# Mutating a minibinder against a DUF2267 domain-containing protein

The target is a DUF2267 domain-containing protein: MQYDDFIGEVQQRAQLDSREAALSVSRATLTTLSERIDPGQAENLAAQLPDELARFLEDVDDAERFGHGEFVDRVGDREEIDGADAADAAFHARVVVDVLEEAVTGDALEDVKTQLPTDKGYEDLFEVAESDGSPA

The starting minibinder is: MSRRERYLRRYRRRLRRAASLSPSERRRFQRQERQKAQIAVSIARGRFAEGMSIAAILDYFSPFYYPAVLAALLA

Co-folded model of the target and the binder:
């Protein structure tokens, strides 16, 4: 998936006002994801993304252990969407992950899922399986 | 401007835009708002299980979600 396609899908699915907002949301989510998962898995995802997005996964520090609530807090703080609340931030993160799942191949994202706690928040983050963008 | 006021301002702006959408686009917007309400409940339950007070939890959301969050936590 090319950069413009990724950003366009995020903007459309999240109903964001601009491409800049979609980039900011994507950066916030990918940066936060890279902090939560092992550096090797972040590098595996980055290898399948355009350079403009791959850079957000290339922070190779050791994984931090935090729950979904803290994940959402970090996304919300980073996305810079004026007036977006925690429900917005979590929704934006789900959209980015859904587009990411379409952009990567193989088991790269499945390996990420196995590292995360089996709490409802993280499970929900990856359960939006919209291959054609037509939610149920 | 307070966090709560910024949440409401954005929410009202989105509702005004939704009023000018086609019927199909408006239904999509409504589905997404229902999804966000469910997300708010899920986050609130997780925070509550971690020991966060209800008052602190509510500070994370637009007041539009307060009835749903409170119903879930007090049930």
């Amino acid at each position: 998936m090319q950069y413009d396609d990724f950003i366009g899908e995020v903007q459309q699915r999240a109903q964001l006002d601009s491409r800049e907002a979609a980039l900011s949301v994507s950066r916030a989510t990918l940066t936060t994801l890279s902090e939560r998962i092992d550096p090797g898995q972040a590098e595996n995802l980055a290898a399948q993304l355009p350079d403009e997005l791959a850079r957000f996964l290339e922070d190779v520090d050791d994984a931090e252990r935090f729950g979904h609530g803290e994940f959402v807090d970090r996304v919300g703080d980073r996305e810079e969407i004026d007036g977006a609340d925690a429900a917005d931030a979590a929704f934006h993160a789900r959209v980015v992950v859904d587009v990411l799942e379409e952009a990567v191949t193989g088991d790269a994202l499945e390996d990420v899922k196995t590292q995360l706690p089996t709490d409802k928040g993280y499970e929900d983050l990856f359960e939006v399986a919209e291959s054609d963008g037509s939610p149920a | 401007m307070s966090r709560r006021e910024r949440y409401l301002r954005r929410y009202r702006r989105r509702l005004r835009r939704a009023a000018s959408l086609s019927p199909s686009e408006r239904r999509r917007f409504q589905r997404q708002e229902r999804q966000k309400a469910q997300i708010a409940v899920s986050i609130a339950r997780g925070r509550f299980a971690e020991g966060m007070s209800i008052a602190a939890i509510l500070d994370y959301f637009s007041p539009f979600y307060y009835p749903a969050v409170l119903a879930a936590l007090l049930a």

All structures and binding outcomes here are computed predictions, and none is an experimental measurement.

## The target's Gly83–Ala87 stretch and Gln15

If we swap in Y7R, does the binder hold the target any differently? Not really; predicted binding is about the same, and the starting design remains the incumbent, the best so far. In binder helix 1, Tyr7 lies against the target's loop residues Gly83, Ala84 and Asp85. Arginine lets go of Ala84 but keeps the others, so its long side chain seems an adequate substitute for the ring.

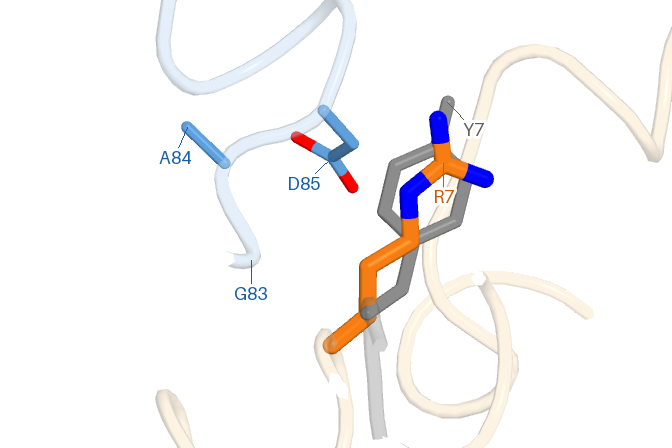
Y7R beside target Gly83, Ala84 and Asp85, with the old side chain gray, the new one orange and target residues blue. Here and below, any dashes link polar atoms that lie close in one sampled model; the text follows the consensus of the predictions, so the two can differ.

What happens to binding with F61K? It is predicted to fall sharply. Phe61, in a binder loop, covers target Ala86 and Ala87, whereas the lysine candidate cannot be placed reliably on the target. These small nonpolar side chains probably suit a hydrophobic ring better than a charge that prefers water.

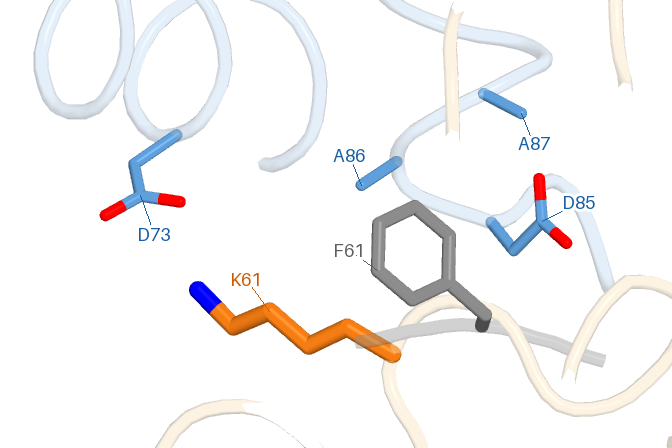
F61K laid onto the earlier design's pose, near target Asp73, Asp85, Ala86 and Ala87.

True or false: with Q32N, the binder no longer binds as well as the incumbent. False; it is predicted to bind far better and becomes the incumbent. In binder helix 2, both amides hydrogen-bond to the backbone of target Arg13 and touch target Phe91, but asparagine turns simple contact with target Gln15 into a hydrogen bond. Binder Glu25 also gains a backbone hydrogen bond with Gln15, and binder Ile39 reaches target Ala90. The shorter side chain may let the helix settle more snugly.

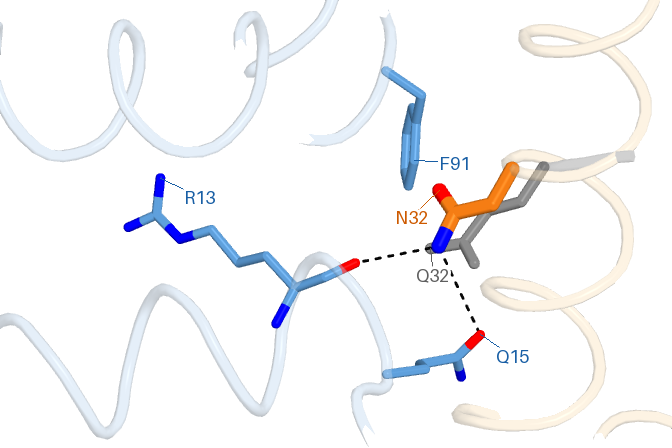
Q32N with target Arg13, Gln15 and Phe91.

## Around the target's Asp88 and Phe91

What is the expected affinity change for R10P/S42T? A decrease. Binder Arg10 lies along target Ile81, Gly83 and Ala84 and forms a salt bridge with Asp88. Proline touches only target Asp82 and Gly83, and may distort helix 1. In helix 2, Thr42 firms up a marginal contact with target Lys120. New salt bridges from binder Arg13 and Arg14 to target Asp82 and Asp88 apparently fail to compensate, though neither mutation can be blamed alone.

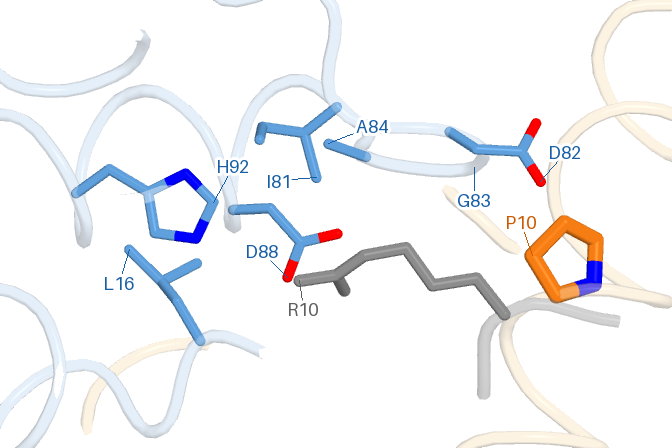
R10P near target Ile81, Asp82, Gly83, Ala84 and Asp88.

Does Q35K/Y60F/F61N improve binding? No, the prediction is a large regression. In binder helix 2, Lys35 keeps glutamine's contact with target Phe91 but brings a positive charge close to target Arg94. Binder position 60 loses its backbone hydrogen bond with target Ala86, Asn61 gives up the packing on Ala86 and Ala87, and binder Arg47 leaves target Gly69. Any of these could contribute, although losing the ring at 61 echoes F61K.

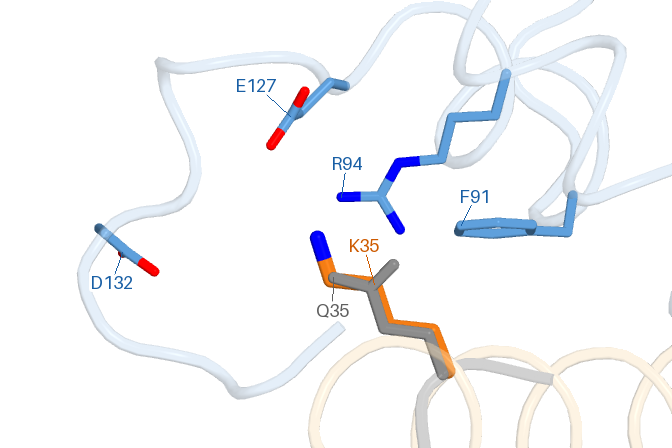
Q35K near target Phe91, Arg94, Glu127 and Asp132.

How does Y7N/R28Y rate as a change to binding? Very harmful, by prediction. In binder helix 2, Tyr28 preserves arginine's contacts with target Arg13 and Gln15 and adds a hydrogen bond to the Arg13 backbone. The short Asn7, however, loses tyrosine's hold on the target loop, and binder Arg10 loses its salt bridge with target Asp88. The contacts point toward helix 1, but the mutations are not separated.

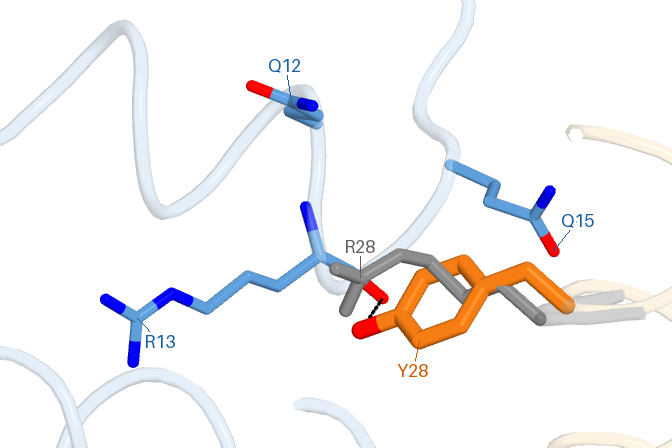
R28Y with target Gln12, Arg13 and Gln15.

With Y7F/E25D/Q35M, does the binder hold on any differently? Not appreciably in the prediction, so the incumbent stays. Phe7 retains all of tyrosine's contacts, suggesting that the hydroxyl is dispensable. Binder Asp25 keeps the backbone hydrogen bond with target Gln15 but drops glutamate's other bond to it, while Met35 extends its packing from target Phe91 to Arg94 and Ala129. Small gains and losses may cancel.

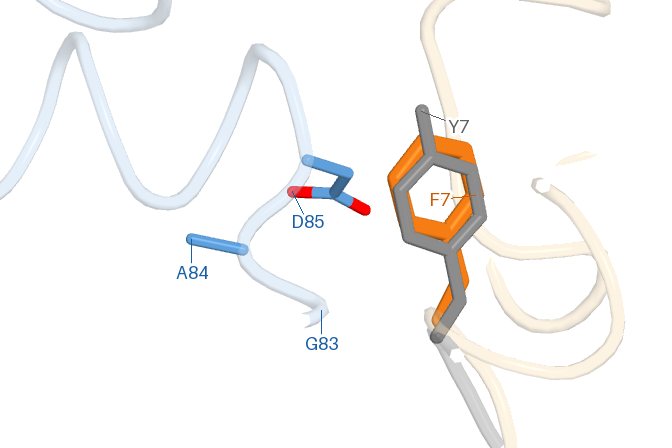
Y7F beside target Gly83, Ala84 and Asp85.

## Binder helices 1 and 2 and their connecting loop

What does R10K do to binding? Predicted binding drops steeply. Lysine keeps the positive charge yet touches only target Gly83, losing Ile81, Ala84 and the Asp88 salt bridge. Charge alone seems insufficient here, and the reach and flat surface of arginine's guanidinium group probably matter.

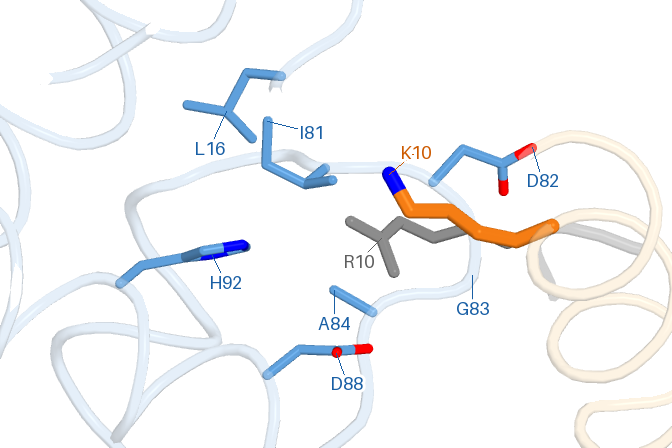
R10K near target Ile81, Gly83, Ala84 and Asp88.

True or false: the L21P candidate binds less well than the incumbent. True, and by a wide predicted margin. Leu21, in a binder loop, only grazes target Gln15, and proline makes no lasting contact. Farther away, binder Tyr7 comes off target Gly83, Ala84 and Asp85, while binder Arg10, Arg17 and Ser62 gain contacts. Proline's restricted backbone may shift how the helices meet the target.

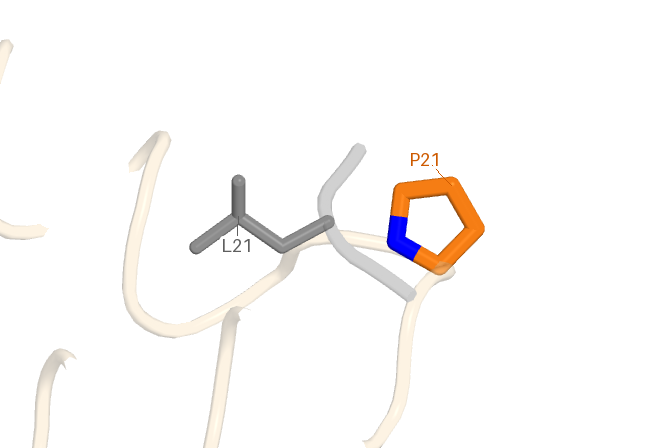
L21P, with the old binder laid onto the new pose and no target residue close enough to draw.

What affinity change should we expect from Y7R/R10Y/G46R? A predicted increase, making this candidate the incumbent. Binder Arg7 again touches target Gly83 and Asp85. Tyr10 preserves the packing on target Ile81, Gly83 and Ala84, while binder Arg14 takes over the salt bridge with Asp88.

In helix 2, where Gly46 had no stable contact, Arg46 hydrogen-bonds to target His68, rests on Gly121 and pairs with Asp124. Binder Gln35 and Ser42 gain hydrogen bonds to target Arg94 and Asp124, although binder Ile43 leaves target Ala86 and Arg47 loses its bond to target Gly69. Reaching a new acidic patch is a plausible benefit, but the credit belongs to the combination.

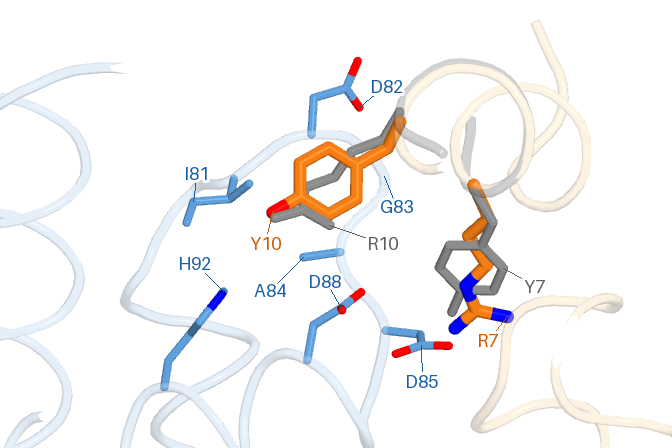
R10Y and Y7R along target Ile81, Gly83, Ala84, Asp85 and Asp88.

## The target's helical face and Gln15 loop

Is Y60K an improvement? No; predicted binding is neither better nor worse, and Tyr60 stays. In binder helix 3, lysine keeps the backbone hydrogen bond with target Ala86 and trades packing there for a salt bridge with target Asp73. Binder Arg46 meanwhile exchanges its salt bridge with target Asp124 for contacts with Asp119 and Lys120. These trades appear to balance.

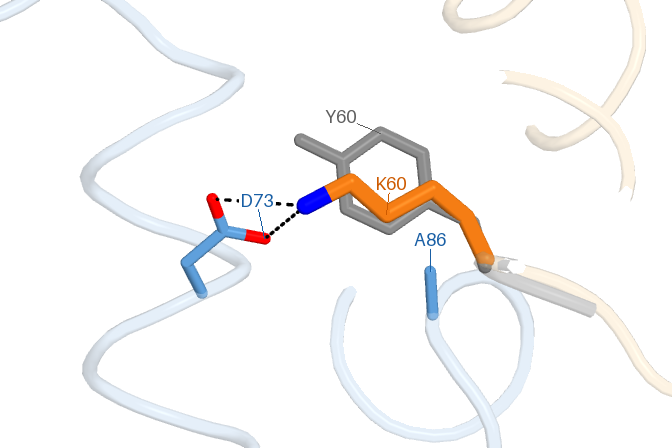
Y60K with target Asp73 and Ala86.

How would you rate K36Y? It is predicted to be severely harmful. Lys36, in binder helix 2, lies against target Ala87 and Phe91 and pairs its charge with Asp88. With tyrosine, no trustworthy arrangement of the complex emerges. A bulky neutral ring cannot form that salt bridge and may not fit the space.

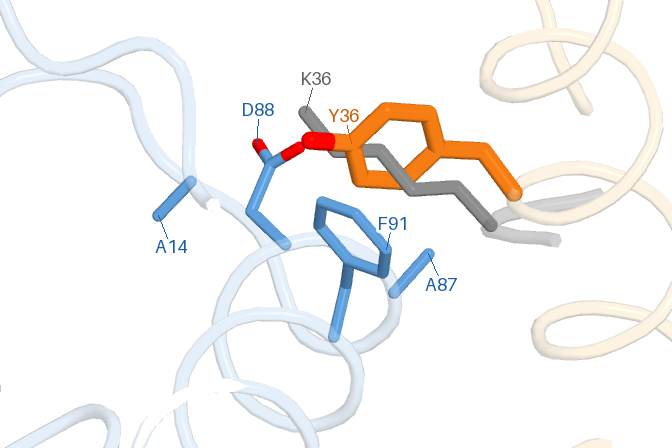
K36Y near target Ala14, Ala87, Asp88 and Phe91.

If we introduce R28E/F61H, does the binder's grip change? Yes, it is predicted to loosen greatly. Binder Glu28 replaces arginine's packing on target Arg13 and Gln15 with a hydrogen bond to Gln12. His61 merely brushes the target alanines that phenylalanine covers. This fits a preference for a nonpolar ring at 61, though Glu28 may share the blame.

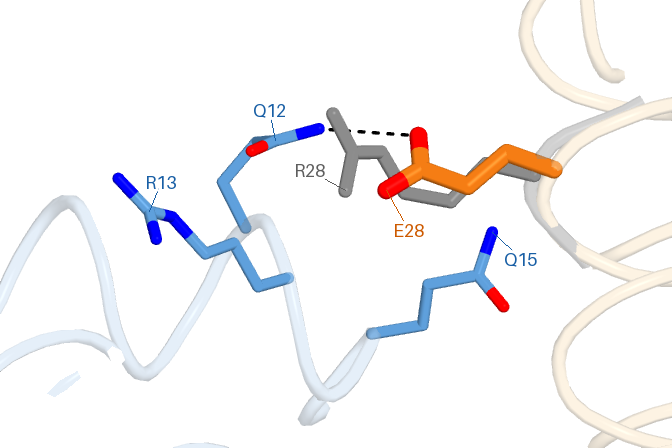
R28E with target Gln12, Arg13 and Gln15.

What happens to binding with Q35K alone? It is expected to stay put, and the incumbent is kept. Lysine still touches target Phe91 but loses glutamine's hydrogen bond to Arg94, while binder Glu25 gains one to target Gln15. This suggests that Q35K/Y60F/F61N suffers mainly from its other mutations, although the incumbent has since changed.

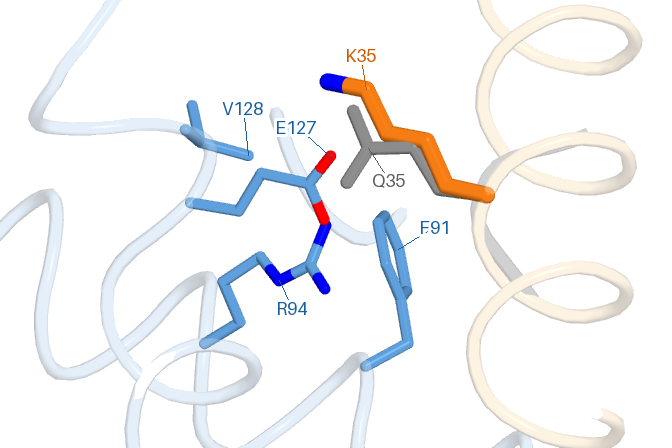
Q35K near target Phe91, Arg94, Glu127 and Val128.

## The margins of the interface

True or false: Y11R/A68I weakens binding. False; predicted binding improves, and this candidate becomes the incumbent. Neither position 11 in binder helix 1 nor position 68 in helix 4 touches the target consistently, before or after. The contacts do not explain the gain.

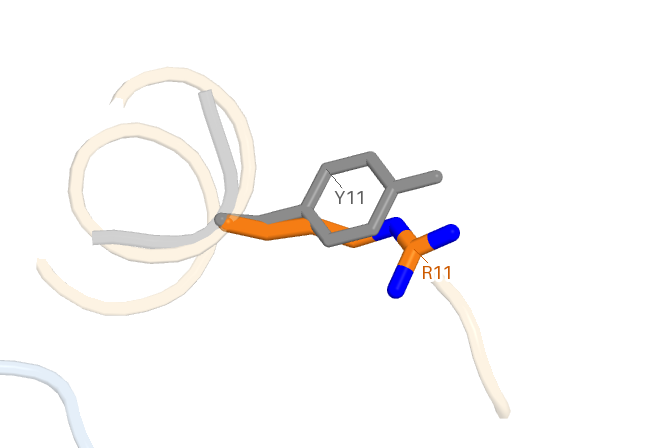
Y11R, with no target residue close enough to draw.

What is the expected affinity change for R17Q/R28G/F29H? A decrease. Binder Gln17 reduces a salt bridge with target Asp17 to a hydrogen bond, although binder Arg14 now pairs with that aspartate. Gly28 and His29 only skim target Gln15, giving up arginine's packing and phenylalanine's packing and backbone hydrogen bond. Thinner coverage of this loop is a likely cause, and glycine may also destabilize helix 2, but no mutation is isolated.

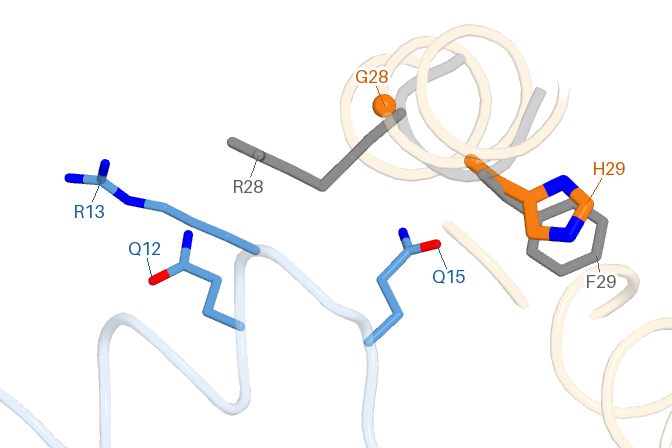
R28G and F29H with target Gln12, Arg13 and Gln15.

## The whole interface

The best design carries Y7R/R10Y/Y11R/Q32N/G46R/A68I and is predicted to bind far better than the start: MSRRERRLRYRRRRLRRAASLSPSERRRFQRNERQKAQIAVSIARRRFAEGMSIAAILDYFSPFYYPIVLAALLA

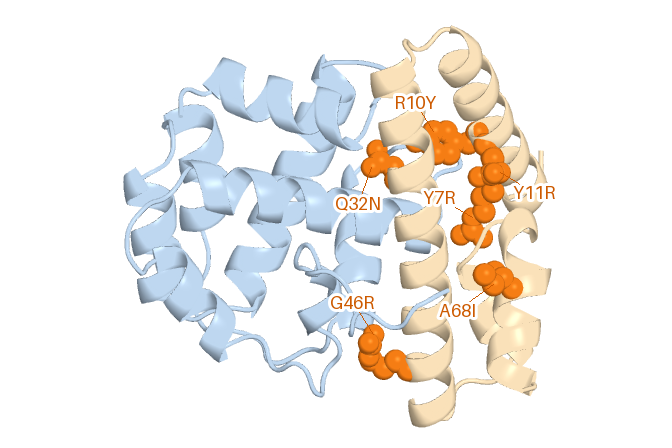
The final complex, with the target pale blue, the binder pale orange and side chains that differ from the start as orange spheres.

The predictions favor asparagine at binder position 32 to hydrogen-bond with target Gln15, lysine at 36 to meet target Phe91 and Asp88, and phenylalanine at 61 over target Ala86 and Ala87. At position 10 they favor a broad side chain, arginine or tyrosine, spanning target Ile81, Gly83 and Ala84. Tyr10 is supported only in combination, as are binder Arg46, which faces target Glu123 and Asp124, and the noncontacting Arg11 and Ile68.

There is more freedom at binder position 7, which accepts an aromatic ring or arginine, and at 35 and 60, which each accept lysine. The predictions disfavor polar replacements at 61, tyrosine at 36, lysine at 10 and proline at 21, along with combinations that put proline at 10, pull position 7 off the target loop or strip away the packing around target Gln15.